The binder, an antibody Fv, covers a largely helical surface of a winged helix-turn-helix domain-containing protein from Acinetobacter. This surface takes in the N-terminal helix, a short central helix, the turn after it and the arginine-rich start of the next helix. Structures and outcomes alike come from computer prediction, with nothing measured in the laboratory.

Target sequence: MNKENIHIFDRMMQALMIVRSNKMVITSDLVGAFGMSRRTAQRYMLQLEQLGYVRSLPSEFGYEKRYFLSEKSKQLFGGAA

Starting design: VH: EVQLVESGGGLIQPGGSLRLSCVVSGFTPRFYQESWIRQAPGKGLEWVSVIVFFGSAYYADSVKGRFTISRDSSQNTLYLQMNSLRAEDTAVYYCARNDGDFNAWGQGTLVTVSS VL: DIQMTQSPSPLSASVGDRVTITCQASQDIDDDLNWYQQKPGKAPKLLIHDTSTLQAGVPSRFSGSGSGTDFTFTISSLQPEDIATYYCQQRNIDDRTFGGGTKVEIK

Here is the predicted structure of the unmutated complex.
Amino acid sequence: MNKENIHIFDRMMQALMIVRSNKMVITSDLVGAFGMSRRTAQRYMLQLEQLGYVRSLPSEFGYEKRYFLSEKSKQLFGGAA
Amino acid sequence: EVQLVESGGGLIQPGGSLRLSCVVSGFTPRFYQESWIRQAPGKGLEWVSVIVFFGSAYYADSVKGRFTISRDSSQNTLYLQMNSLRAEDTAVYYCARNDGDFNAWGQGTLVTVSS
Amino acid sequence: DIQMTQSPSPLSASVGDRVTITCQASQDIDDDLNWYQQKPGKAPKLLIHDTSTLQAGVPSRFSGSGSGTDFTFTISSLQPEDIATYYCQQRNIDDRTFGGGTKVEIK
Repeated sequence: MNKENIHIFDRMMQALMIVRSNKMVITSDLVGAFGMSRRTAQRYMLQLEQLGYVRSLPSEFGYEKRYFLSEKSKQLFGGAA
Repeated sequence: EVQLVESGGGLIQPGGSLRLSCVVSGFTPRFYQESWIRQAPGKGLEWVSVIVFFGSAYYADSVKGRFTISRDSSQNTLYLQMNSLRAEDTAVYYCARNDGDFNAWGQGTLVTVSS
Repeated sequence: DIQMTQSPSPLSASVGDRVTITCQASQDIDDDLNWYQQKPGKAPKLLIHDTSTLQAGVPSRFSGSGSGTDFTFTISSLQPEDIATYYCQQRNIDDRTFGGGTKVEIK
């Protein structure tokens, strides 16, 4: 098994937990939590969005794209408040 | 503005143990990771350990099994427990905090491992 | 641990010269690379993060480029205050290894 793939999966799961715990997450939050580059953090969030676990709002001038739990994730976590 | 202050360095014999502390004050970002980096006299920087925001810890191969990083968030203090110390562990030890935009370092504390 | 090979070390140049320092990673690290400056007796200072993004207050003569395994740090016109040792650091994976450093001196 590829050690790098296991670590990527762990970081993506932790990223999803950040979104769950914080309502709204921007790319810089992942950078701060894990020390990855912004490009890597953006890639992880886009992948989570592509898989349907998060949804996003478009970026505005001077602001990062905002990510939220999808309905799929809310059902997975039992619609936690 | 973030300030980091290391302490706990000193002279220790090979095989001994030492605990370094790093007190962090000032601004606390929403998310961050904290690291120990060392520099032997006249040598380059060597990464020692990192603790990420959720508490997972990672170590350089040269210290794995001997050193433990930990954090007391209630005291804003980072620790490095160093066991089974060797002469090659002699270095200035820096703590650092990174939040993606800022990378703040302490002044360093000297650990000397010598008979 | 990911190995970071940094060259040259050391480097001597004249004021006004273009200085180029390279870093090679033992595996693909995408753009997860930082550049630091360290002056004698001081803690290192972050100059560039994410390969090419300058920290606030860093002069524009400093730049970085690359991706994957090969990275370049450039000082477009070396100044006397740029005498320091420069380090790359990767952070793509859970380790955070540094290159060996490049001591830059003025001829």

Binder residues carry H: or L: for the heavy or light chain, and target residues have no prefix. Numbering is sequential along each chain and follows no antibody scheme. Each candidate is made from the running best, initially the starting design, and compared with it.

The first candidate, H:F31I, replaces a CDR-H1 phenylalanine that rests against I18, D29, G32 and A33. It is expected to be a weaker binder and is dropped. No reliable pose emerges, but branched isoleucine may be unable to cover the patch as a flat ring does.

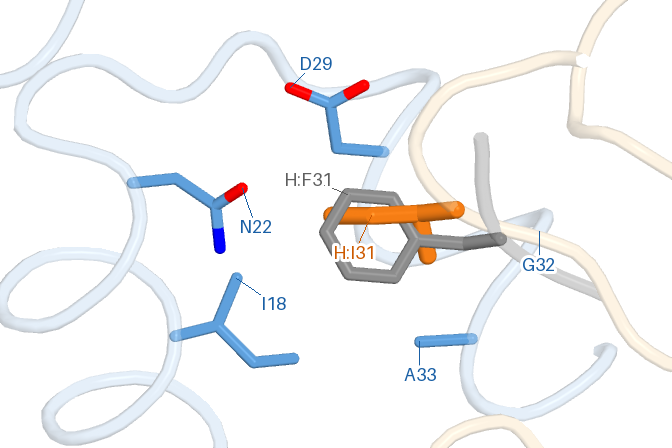
H:F31I near I18, N22, D29, G32 and A33, with the old side chain gray, the new one orange and target residues blue. The close-ups each come from a single predicted structure, whose polar contacts are dashed; only those that persist from model to model count as bonds in the text.

In CDR-L3, L:D94Y replaces an aspartate that hydrogen-bonds to H7. The candidate is predicted to bind more weakly and is set aside. Its placement is uncertain, so a lost hydrogen bond and excess bulk are only possible explanations.

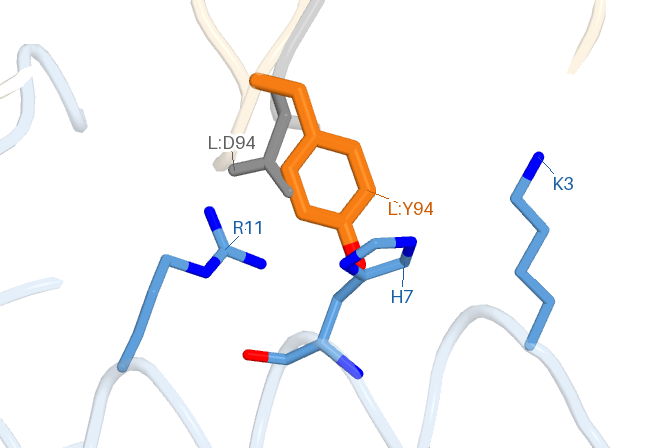
L:D94Y laid onto the earlier design's pose, with K3, H7 and R11.

H:Y32L alters a CDR-H1 residue whose backbone hydrogen-bonds to that of G32. A weaker binder is expected, and the tyrosine stays. There is no dependable pose to inspect. Leucine could make the same backbone bond, so the ring may act indirectly by supporting the loop.

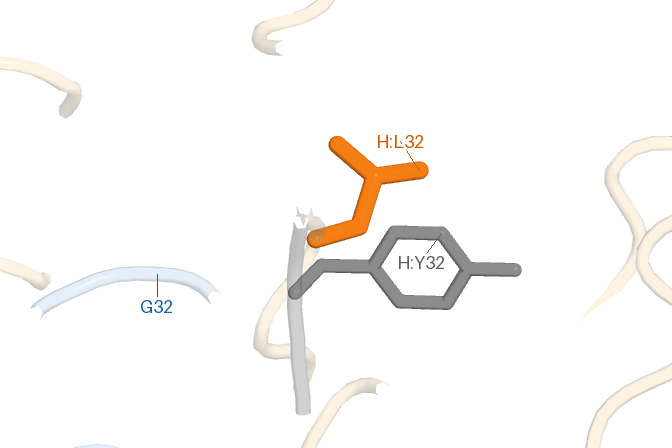
H:Y32L beside G32.

H:G100N adds an amide to a CDR-H3 glycine that only grazes V31, G32 and R38. Predicted binding is about the same, and the replacement is not kept. The pose is too uncertain to show what the asparagine touches.

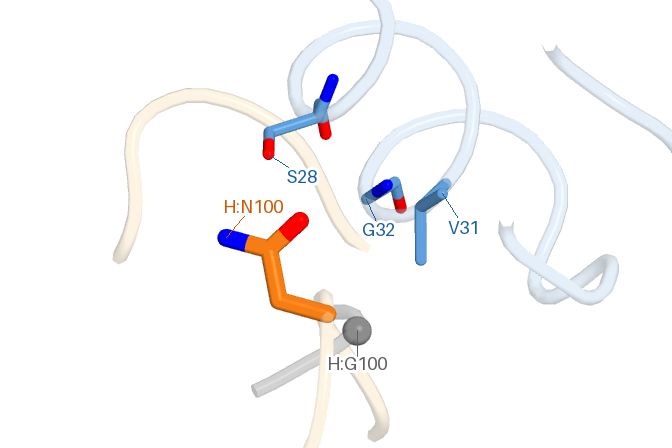
H:G100N with S28, V31 and G32.

H:Q33N shortens a CDR-H1 glutamine that hydrogen-bonds to the backbone of V31 and G32 and lies against F34 and G35. The candidate is expected to bind much as before, leaving the running best unchanged. Asparagine keeps the bonds to G32 but loses the other contacts, which suggests that they contribute little.

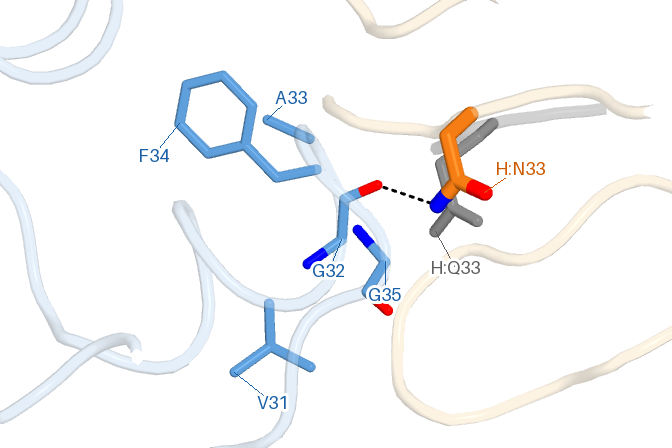
H:Q33N along V31, G32, A33, F34 and G35.

L:D31E lengthens a CDR-L1 aspartate that hydrogen-bonds to S37 and both packs and forms a salt bridge with R39. No clear change in binding is predicted, so aspartate remains. Glutamate keeps only the packing, although a new salt bridge between L:D94 and R11 may offset the loss.

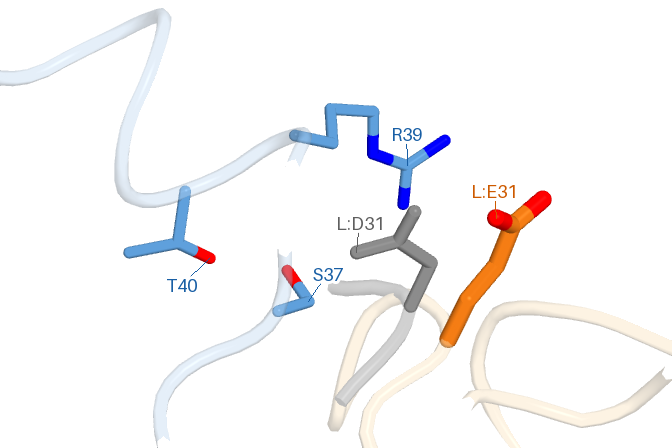
L:D31E with S37, R39 and T40.

In CDR-H2, H:F54L replaces a ring that contacts Q14, I18 and F34. This candidate is predicted to bind more tightly and becomes the running best. Leucine retains Q14 and I18 but leaves F34. Elsewhere, H:Y58 gains a hydrogen bond to D10, L:I93 meets R11 and L:D94 packs against H7. The smaller hydrophobic side chain may let the binder settle better against the N-terminal helix.

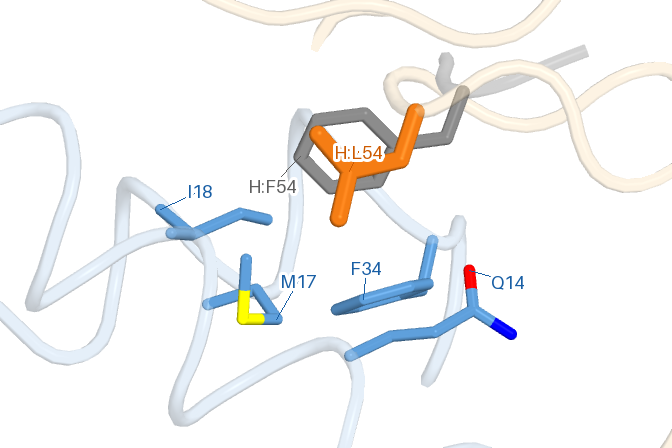
H:F54L among Q14, M17, I18 and F34.

H:F31L revisits the CDR-H1 phenylalanine, which now touches N22 as well as I18, D29, G32 and A33. The result is expected to be a weaker binder and is discarded. Leucine reaches only D29 and A33, and H:R30 loses its hydrogen bond to the M24 backbone. Taken with the isoleucine result, this suggests that the patch needs the breadth of a ring.

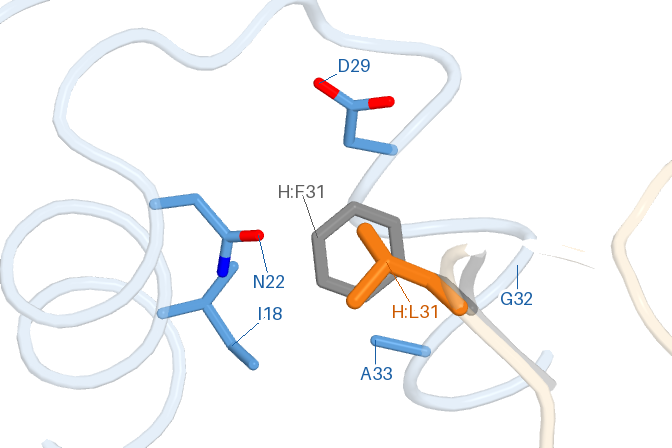
H:F31L against I18, N22, D29, G32 and A33.

L:D32N removes the charge from a CDR-L1 aspartate that hydrogen-bonds to T40 and to the side chain and backbone of S37. The candidate is predicted to bind far more tightly and takes over as the running best, with H:F54L retained. Asparagine bonds to the same partners, and the bond from H:Y58 to D10 disappears, so contacts do not explain the gain. A neutral amide may be easier to bury than a carboxylate, particularly near the acidic L:D30 and L:D31.

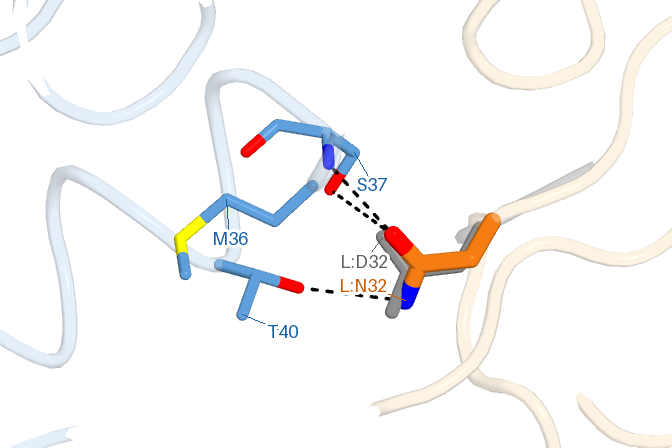
L:D32N with M36, S37 and T40.

H:N98K places a long, positive side chain at a CDR-H3 position that just brushes G32. Weaker binding is predicted, and the replacement is dropped. Lysine packs against G35, while L:R91 ceases to do so. The lysine may crowd that arginine and bring a like charge close to it.

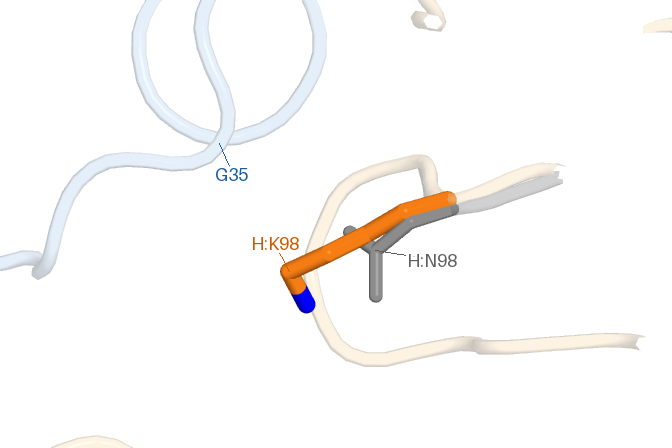
H:N98K beside G35.

H:G100A adds a methyl group to the CDR-H3 glycine, which now makes only glancing contact with V31 and G32. It is expected to be a stronger binder and joins H:F54L and L:D32N in the running best. Alanine packs against S28 and V31, probably filling a small gap. The larger, polar asparagine showed no such benefit, though in an earlier design.

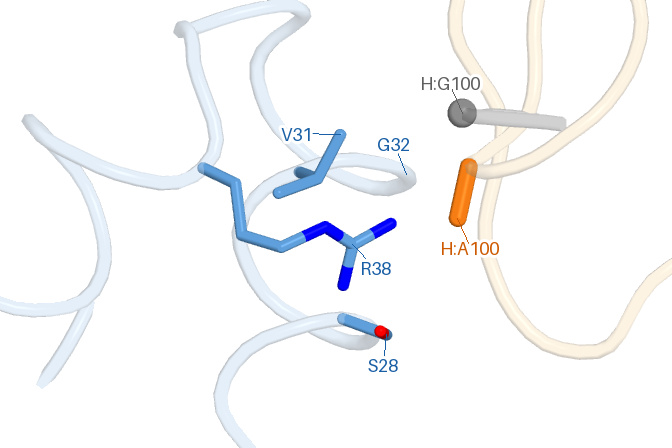
H:G100A with S28, V31, G32 and R38.

H:P29G replaces a CDR-H1 proline that has no persistent contact with the target. The candidate is predicted to bind more weakly, so proline stays. Glycine makes no lasting contact either, but H:R30 loses its bond to M24 and L:I93 leaves I8, while H:Y58 regains D10. Proline plausibly stiffens the loop that presents the contacting residues.

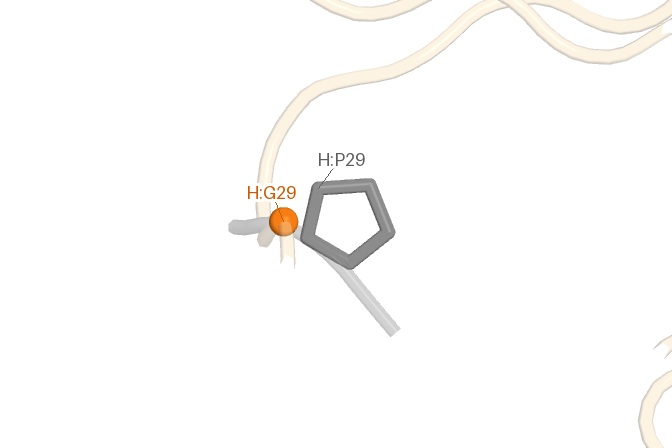
H:P29G, with no target residue close enough to be drawn.

H:F53Q makes a CDR-H2 position polar, where phenylalanine rests on A33 and shares a backbone hydrogen bond with it. Binding is expected to be similar, and the running best stands. Glutamine preserves both interactions and also reaches I18, while H:R30 trades M24 and D29 for N22. The ring appears dispensable here.

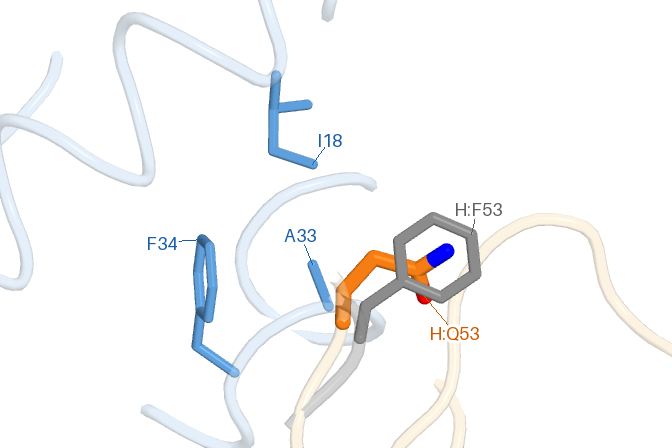
H:F53Q with I18, A33 and F34.

H:R30K exchanges the CDR-H1 arginine that bonds to the M24 backbone and forms a salt bridge with D29. The prediction shows little difference in binding, and arginine is retained. Lysine loses both interactions and merely skims N22, so these polar contacts seem to add little.

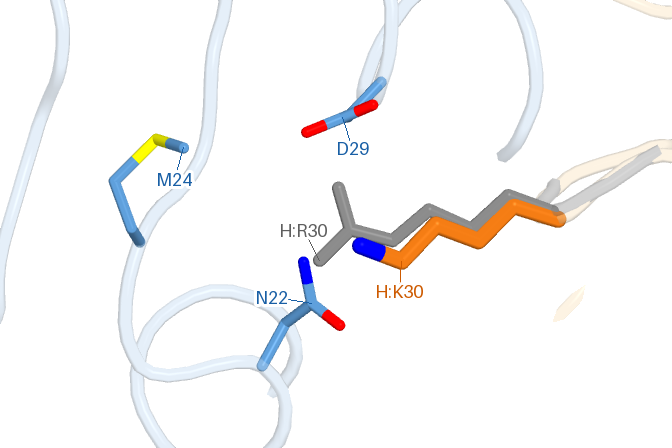
H:R30K near N22, M24 and D29.

In CDR-L3, L:N92K replaces an asparagine that scarcely reaches E4. Predicted binding is essentially unchanged, and the candidate is not carried forward. Lysine does form a salt bridge with E4, but competition from water may leave little net benefit.

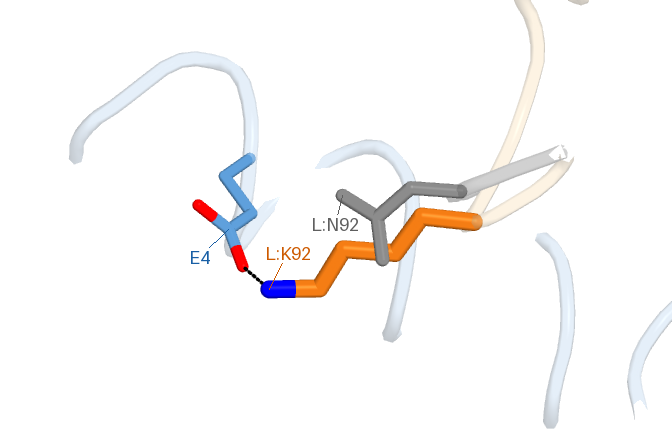
L:N92K beside E4.

H:Q33L removes the amide from the CDR-H1 glutamine, which now hydrogen-bonds to the G32 backbone and packs against F34 and G35. A comparable binder is expected, and glutamine stays. Leucine keeps the packing without the hydrogen bonds, while L:R91 gains contact with M36 and L:R96 bonds to the G35 backbone. As with asparagine, the position seems able to give up some contacts at little cost.

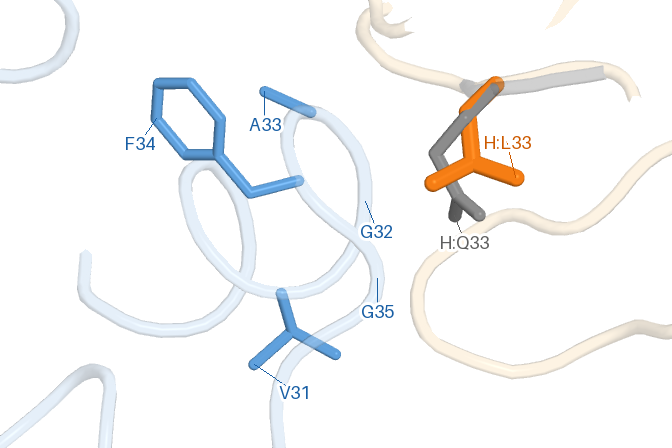
H:Q33L along V31, G32, A33, F34 and G35.

The best design overall carries H:F54L/H:G100A/L:D32N. It is predicted to bind far more tightly than the starting design, and its interface is modelled with confidence.

Final design: VH: EVQLVESGGGLIQPGGSLRLSCVVSGFTPRFYQESWIRQAPGKGLEWVSVIVFLGSAYYADSVKGRFTISRDSSQNTLYLQMNSLRAEDTAVYYCARNDADFNAWGQGTLVTVSS VL: DIQMTQSPSPLSASVGDRVTITCQASQDIDDNLNWYQQKPGKAPKLLIHDTSTLQAGVPSRFSGSGSGTDFTFTISSLQPEDIATYYCQQRNIDDRTFGGGTKVEIK

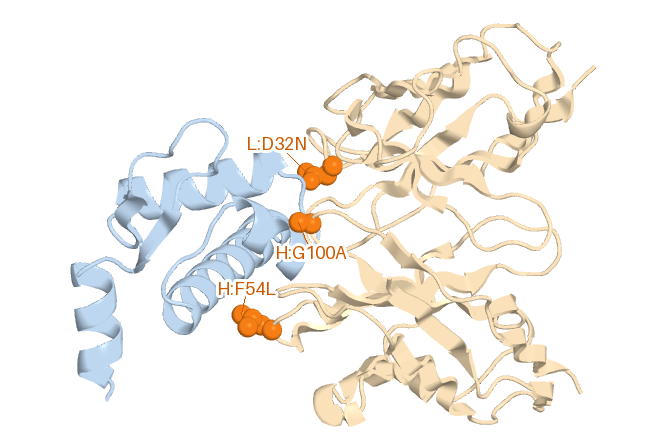
The whole final complex, with the target pale blue, the binder pale orange and the side chains that differ from the start as orange spheres.

For this target, the predictions favor an aromatic ring at H:31 across I18, N22 and the D29 to A33 stretch, leucine at H:54 against Q14 and I18, and a small nonpolar side chain at H:100 against S28 and V31. Above all, they favor a neutral amide over a carboxylate at L:32, facing S37 and T40. They also support keeping H:P29 and H:Y32, probably for loop shape, and L:D94 beside H7. Backbone hydrogen bonds along G32 to G35 and the salt bridges from L:D30 to R39 and R43 round out the modelled interface, though L:D30 is untested.

Positions H:30, H:33, H:53, L:31 and L:92 tolerate the replacements tried, and gaining or losing a salt bridge there makes little predicted difference. The predictions argue against isoleucine or leucine at H:31, glycine at H:29, leucine at H:32, tyrosine at L:94 and a long positive side chain at H:98 beside G35.